The starting design is a helical minibinder of 75 residues, set against a mostly helical surface of an HPt domain-containing protein from Planctomycetota.

Target sequence: MISPKPDNKYLGDIMAQKESTIANIGCPIYWWDIFGRIGDESIITEFAVSFLKNGETLMLSLKSAVNAHSPEQIELYAHALKGSASNIGAVPLAKKAWLLEKDASEKNLDNTSEQLRAIEDEYLHLKSLLEQPDWIECSKQAAGTCVS

Starting binder: QKLTPEEIREAFNYIKKKVKIEDEEDQDSVESALYFAFDIGSLEKAIKFFDKILKNTPKYKELKKLFVEFLKKIL

Every structure here is computed, and every outcome comes from comparing predicted interfaces, not from measurement.

The binder's helix 1 rests on target Leu76, Tyr77 and Ala80. Helix 2 runs past target His79, Phe47 and Ser50, while helix 3 meets target Asp40, Ile43 and Glu46. Each mutant is made from the best binder so far, called the working design, and its swaps are kept only if they improve on it.

## Mutant 1

Does p.Asp28Asn + p.Glu31Arg compromise binding relative to the starting design?

Yes, the prediction is worse. Both swaps remove acids from helix 2, where Asp28 grazes target Asn8 and Glu31 hydrogen-bonds to target His79. The mutant cannot be placed reliably. Reversing the charge beside that histidine may be responsible, though neither swap is tested alone.

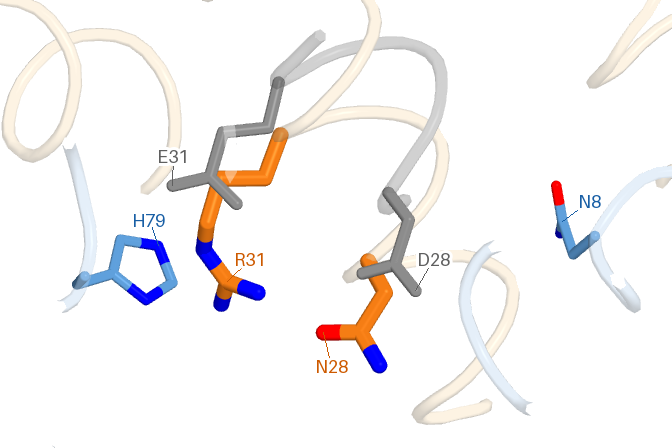
The p.Asp28Asn + p.Glu31Arg swaps near target Asn8 and His79, with old side chains gray, new ones orange and target residues blue. Throughout, dashed lines are the polar contacts of just the one model drawn; the text follows the consensus of the predictions, so the two can differ.

## Mutant 2

How does p.Ser29Asn compare with the working design?

It probably matches it. This helix 2 serine has no stable partner, whereas asparagine hydrogen-bonds to target Arg37. The binder also shifts and its Lys52 loses a salt bridge to target Asp40, perhaps cancelling the gain.

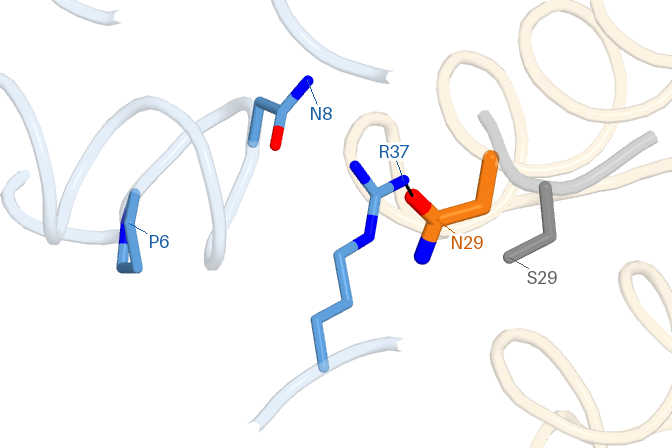
The p.Ser29Asn swap with target Pro6, Asn8 and Arg37.

## Mutant 3

Does p.Asp28Glu favour binding or disfavour it?

Neither, the prediction suggests. The longer acid still only brushes target Asn8. The binder moves, its Lys48 pairing with target Asp40 while its Phe49 leaves target Ile43 and Phe47, apparently an even trade.

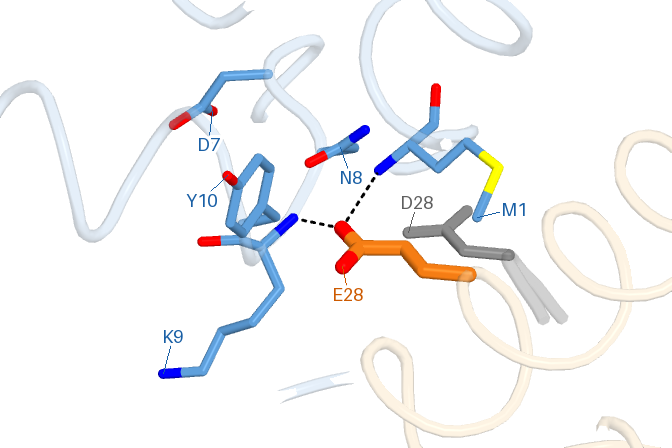
The p.Asp28Glu swap near target Asp7, Asn8 and Lys9.

## Mutant 4

True or false: with p.Pro5Leu + p.Arg9Asn, the binder no longer binds as well as the working design?

True, it is predicted to bind less well. In helix 1, Pro5 nestles against target Leu76, Tyr77 and Ala80, and Arg9 lies along the same leucine. The mutant has no dependable placement, suggesting that this patch needs the shape of one or both original residues.

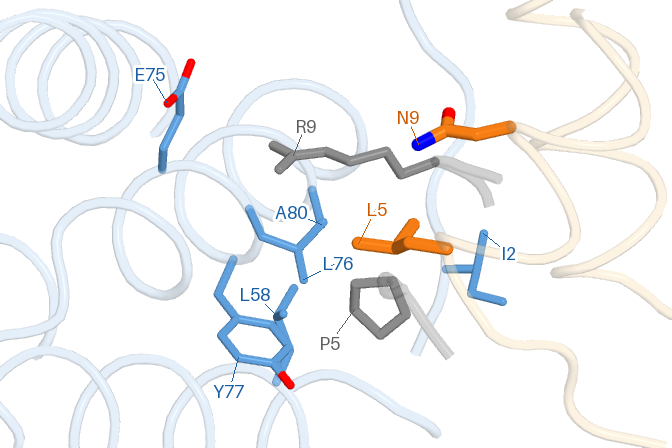
The p.Pro5Leu + p.Arg9Asn swaps near target Leu76, Tyr77 and Ala80.

## Mutant 5

What is p.Lys2Tyr + p.Phe49Val likely to do to binding?

Little change is expected. In the binder's opening loop, tyrosine replaces a hydrogen bond to target Asn54 with simple packing. In helix 3, the smaller valine keeps target Ile43 but loses Phe47. Binder Ile40 picks up that ring, which may compensate.

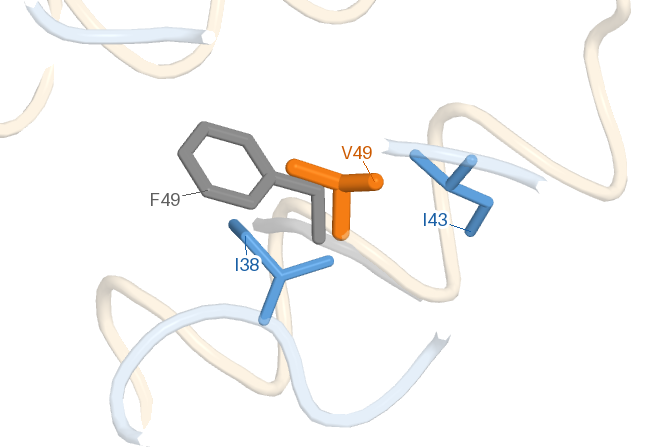
The p.Phe49Val swap near target Ile38 and Ile43, with the old binder overlaid on the new pose.

## Mutant 6

Does p.Asp26Thr + p.Asn56Ser compromise binding?

No, it is predicted to match the working design. Neutral threonine gives up helix 2's salt bridge to target Lys5, and loop position 56 has no lasting contact either way. The binder shifts, and a bridge from its Lys48 to target Asp40 may offset the loss.

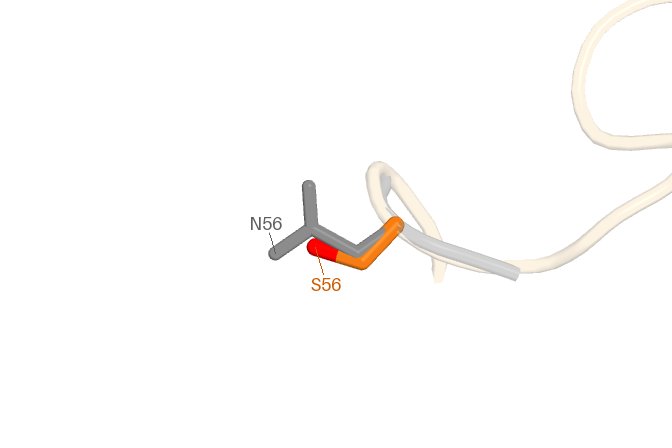
The p.Asn56Ser swap, with the old binder overlaid on the new pose and no target residue near enough to draw.

## Mutant 7

How does p.Lys52Arg measure up to the working design?

It is predicted to outperform it by a wide margin, and the swap is kept. Lysine in helix 3 touches target Ile43 and forms a salt bridge with Asp40. Arginine instead lies against target Ile38 and Gly39 and hydrogen-bonds to the Gly36 backbone. As the binder resettles, its Phe36 reaches target Ile38 and its Asp39 meets target Phe47. The charge is unchanged, so the benefit plausibly comes from arginine's flat, donor-rich tip, which suits exposed backbone carbonyls.

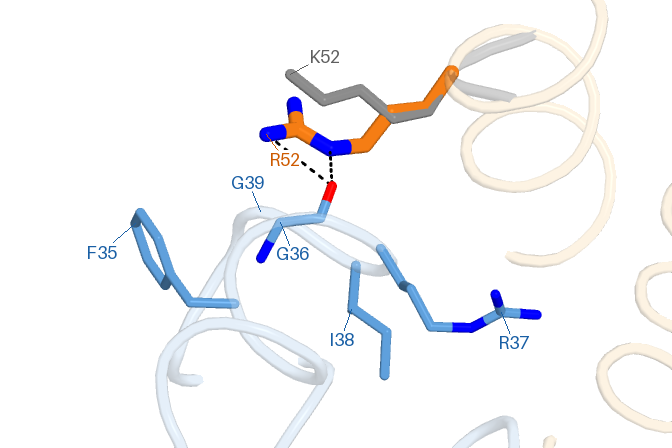
The p.Lys52Arg swap beside target Phe35 through Gly39, with the old binder overlaid on the new pose.

## Mutant 8

Does p.Gly41Lys favour binding or disfavour it?

It favours predicted binding and joins the working design. Glycine, in the loop after helix 2, makes no consistent contact, whereas lysine hydrogen-bonds to target Asn54. New contacts elsewhere, including binder Asp39 against target Phe51, may also help.

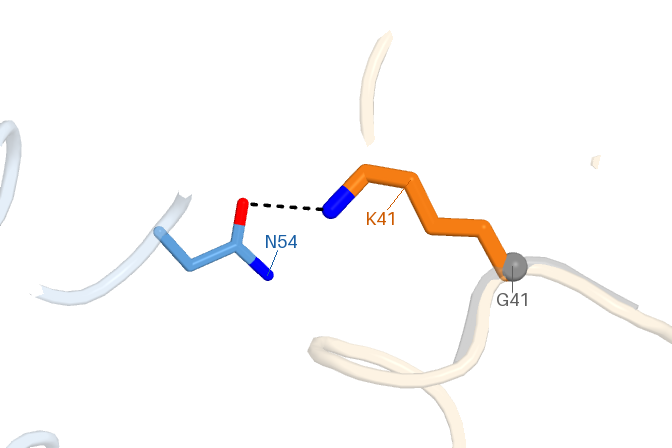
The p.Gly41Lys swap beside target Asn54, with the old binder overlaid on the new pose.

## Mutant 9

True or false: p.Ser29Tyr + p.Ile53Lys loosens the binder's hold?

False, modelled binding is about the same. Tyrosine only skims target Arg37, while lysine in helix 3 loses isoleucine's faint contact with it. Binder Glu25 gains a salt bridge to target Lys9, but binder Ser32 loses a hydrogen bond to target Asn87.

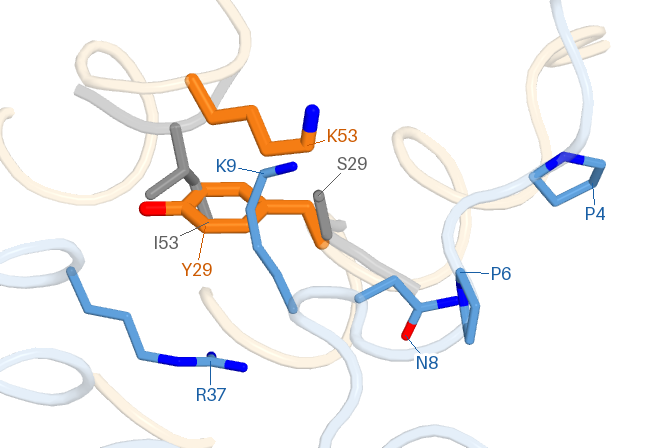
The p.Ser29Tyr + p.Ile53Lys swaps near target Asn8, Lys9 and Arg37.

## Mutant 10

What is p.Ile53Asn + p.Thr57Ser likely to do to binding?

The pair is expected to enhance it, and both swaps are kept. Where isoleucine hardly reaches target Arg37, asparagine hydrogen-bonds to its backbone, and binder Arg52 moves a backbone bond from target Arg37 to Phe35. Loop position 57 has no stable partner before or after. The new amide looks the likelier cause, but its effect is not isolated.

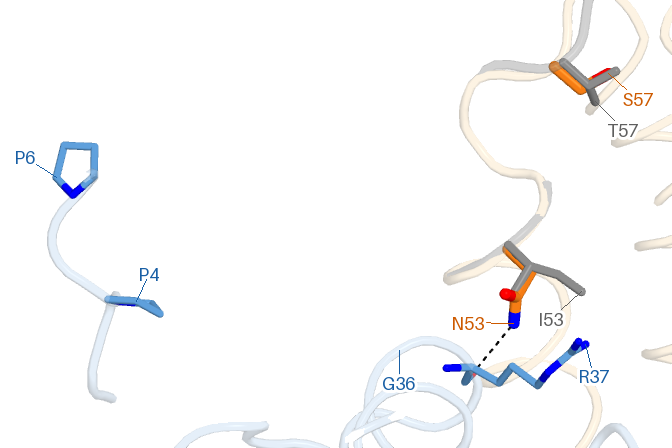
The p.Ile53Asn + p.Thr57Ser swaps with target Pro4, Pro6, Gly36 and Arg37.

## Mutant 11

Does p.Tyr35Leu compromise binding?

Yes, predicted binding weakens. The helix 2 tyrosine covers target His79, Ala80 and Gly83, while leucine misses the histidine. The bond from binder Ser32 to target Asn87 also goes. A broad ring probably spans this patch better than a short, branched chain.

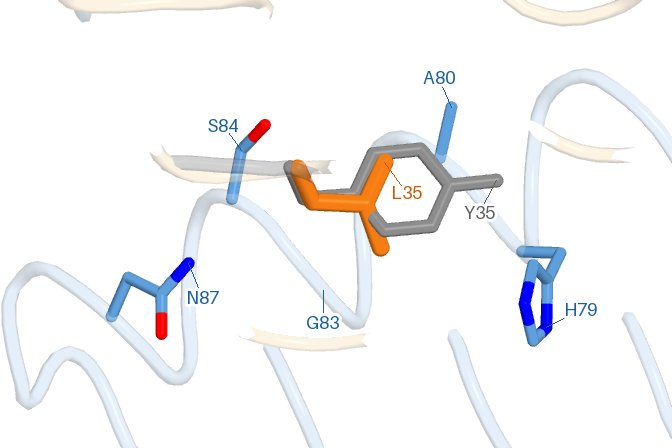
The p.Tyr35Leu swap near target His79, Ala80 and Gly83.

## Mutant 12

How does p.Glu31Asp compare with the working design?

It probably performs equally. The shorter acid still touches and hydrogen-bonds to target His79, so either carboxylate seems to have enough reach.

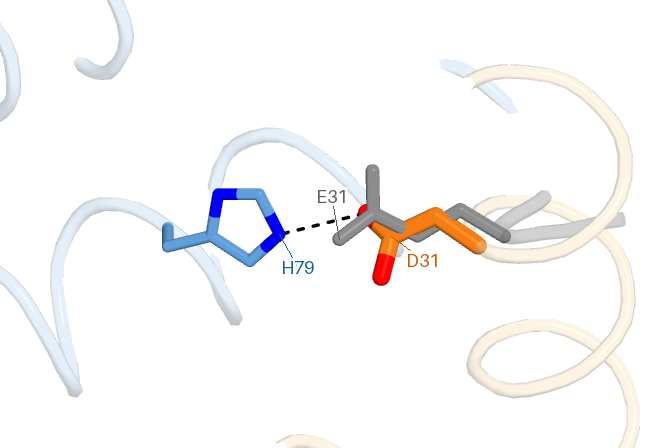
The p.Glu31Asp swap beside target His79.

## Mutant 13

Does p.Ser29Asn favour or disfavour binding in the current working design?

Again it is predicted to do neither. The previously unpartnered position now hydrogen-bonds to target Asn8, and binder Lys48 pairs with target Asp40. Binder Ser32 loses its bond to target Asn87, possibly balancing these gains.

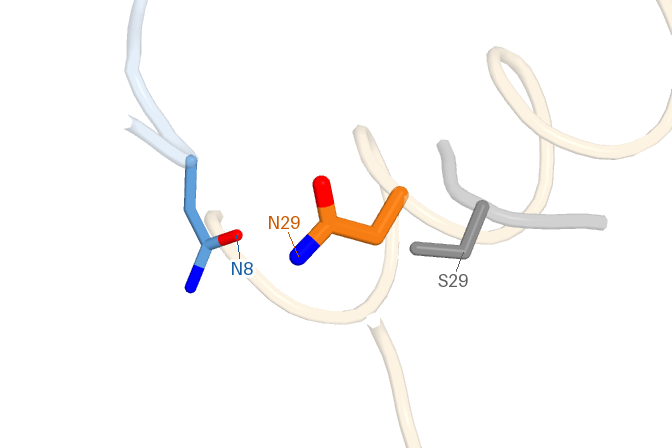
The p.Ser29Asn swap beside target Asn8.

## Mutant 14

True or false: with p.Glu31Asp + p.Phe38Tyr, binding falls short of the working design's?

True, according to the prediction. Asp31 keeps the hydrogen bond to target His79 but no longer rests against it. Further along helix 2, Phe38 touches target Asn54 and Leu58 and bonds to the asparagine through its own backbone. Tyrosine retains only the packing with that asparagine. Since p.Glu31Asp alone is tolerated, suspicion falls on the added hydroxyl, which may fit poorly near a nonpolar leucine.

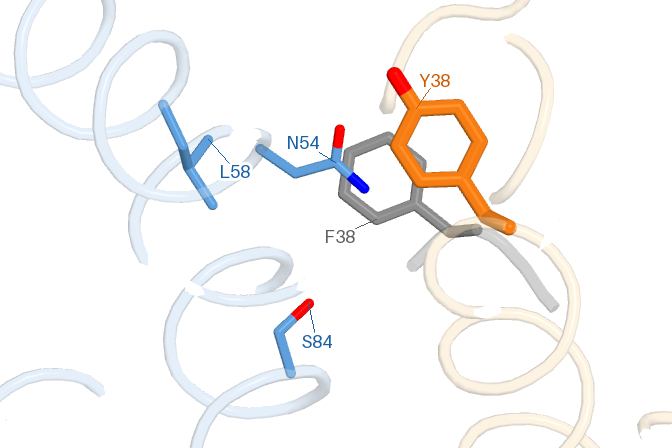
The p.Phe38Tyr swap with target Asn54, Leu58 and Ser84.

## Mutant 15

What is p.Ile40Met likely to do to binding?

Likely nothing, as modelled. Both hydrophobic side chains reach from helix 2 to target Glu46 and Phe47. An extra backbone hydrogen bond from binder Asp39 to target Asn54 brings no evident benefit.

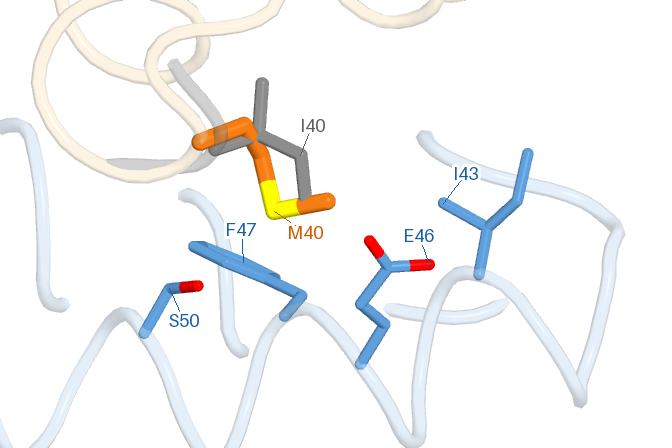
The p.Ile40Met swap with target Ile43, Glu46, Phe47 and Ser50.

## Mutant 16

Does p.Ile74Val compromise binding?

No, computed binding holds roughly level. Neither residue at this helix 4 position engages the target steadily, so trimming it presumably leaves the interface alone.

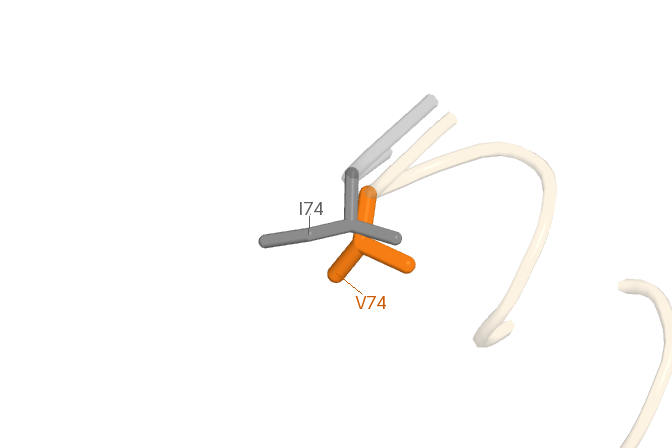
The p.Ile74Val swap, with no target residue near enough to draw.

## Mutant 17

How does p.Phe49Ile fare against the working design?

It is predicted to do far worse. Phe49 now lies against target Arg37 and Ile38, and with isoleucine no trustworthy bound arrangement emerges. Valine is tolerated here in mutant 5, but alongside another swap and in an earlier pose. The ring may therefore have become important only as helix 3 settled into its new contacts.

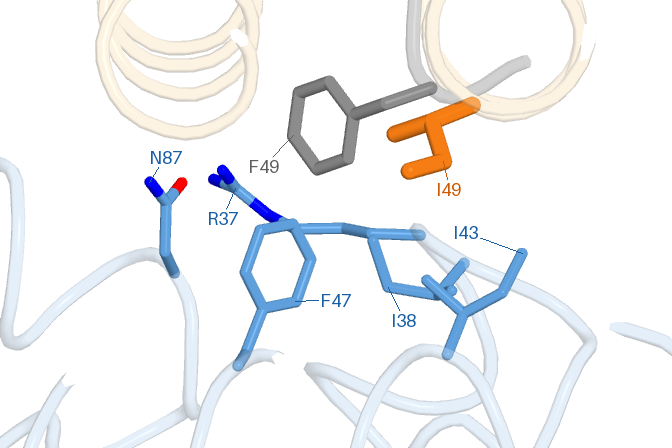
The p.Phe49Ile swap near target Arg37, Ile38 and Phe47.

## What the target wants

The best design carries p.Gly41Lys + p.Lys52Arg + p.Ile53Asn + p.Thr57Ser. Its interface is confidently modelled, and it is predicted to bind far better than the start.

Final binder: QKLTPEEIREAFNYIKKKVKIEDEEDQDSVESALYFAFDIKSLEKAIKFFDRNLKNSPKYKELKKLFVEFLKKIL

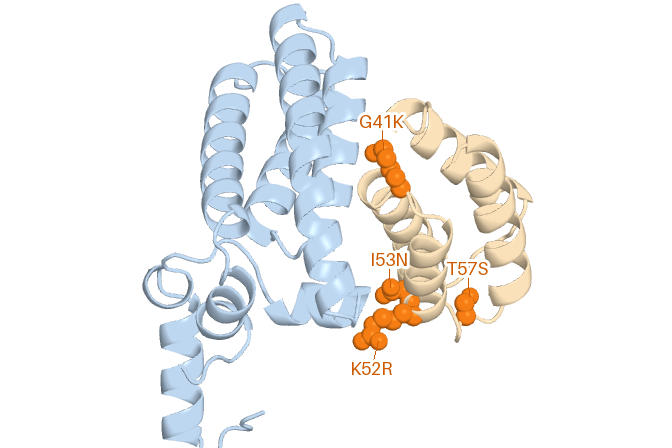
The final complex, with the target pale blue, the binder pale orange and the changed side chains as orange spheres.

The predictions favour hydrogen bonds to the target backbone from Phe35 to Arg37. Arginine at binder position 52 gives the largest gain, probably helped by asparagine at 53, with phenylalanine at 49 lying alongside. They also favour lysine at binder position 41, next to target Asn54.

Along helix 2, the predictions support an acid of either length at 31 and tyrosine at 35 for target His79, phenylalanine at 38 for target Leu58, and isoleucine or methionine at 40 for target Phe47. Binder Ser32, Phe36, Asp39 and Lys45 also line the interface, though no swap tests them.

The changes to avoid are leucine at binder position 35 and, in the final pose, isoleucine at 49. Paired swaps also cast doubt on arginine at 31, tyrosine at 38 and replacing Pro5 and Arg9 together. Extra contacts from binder position 29 bring no predicted gain, so a new hydrogen bond is best judged alongside whatever the rest of the interface gives up.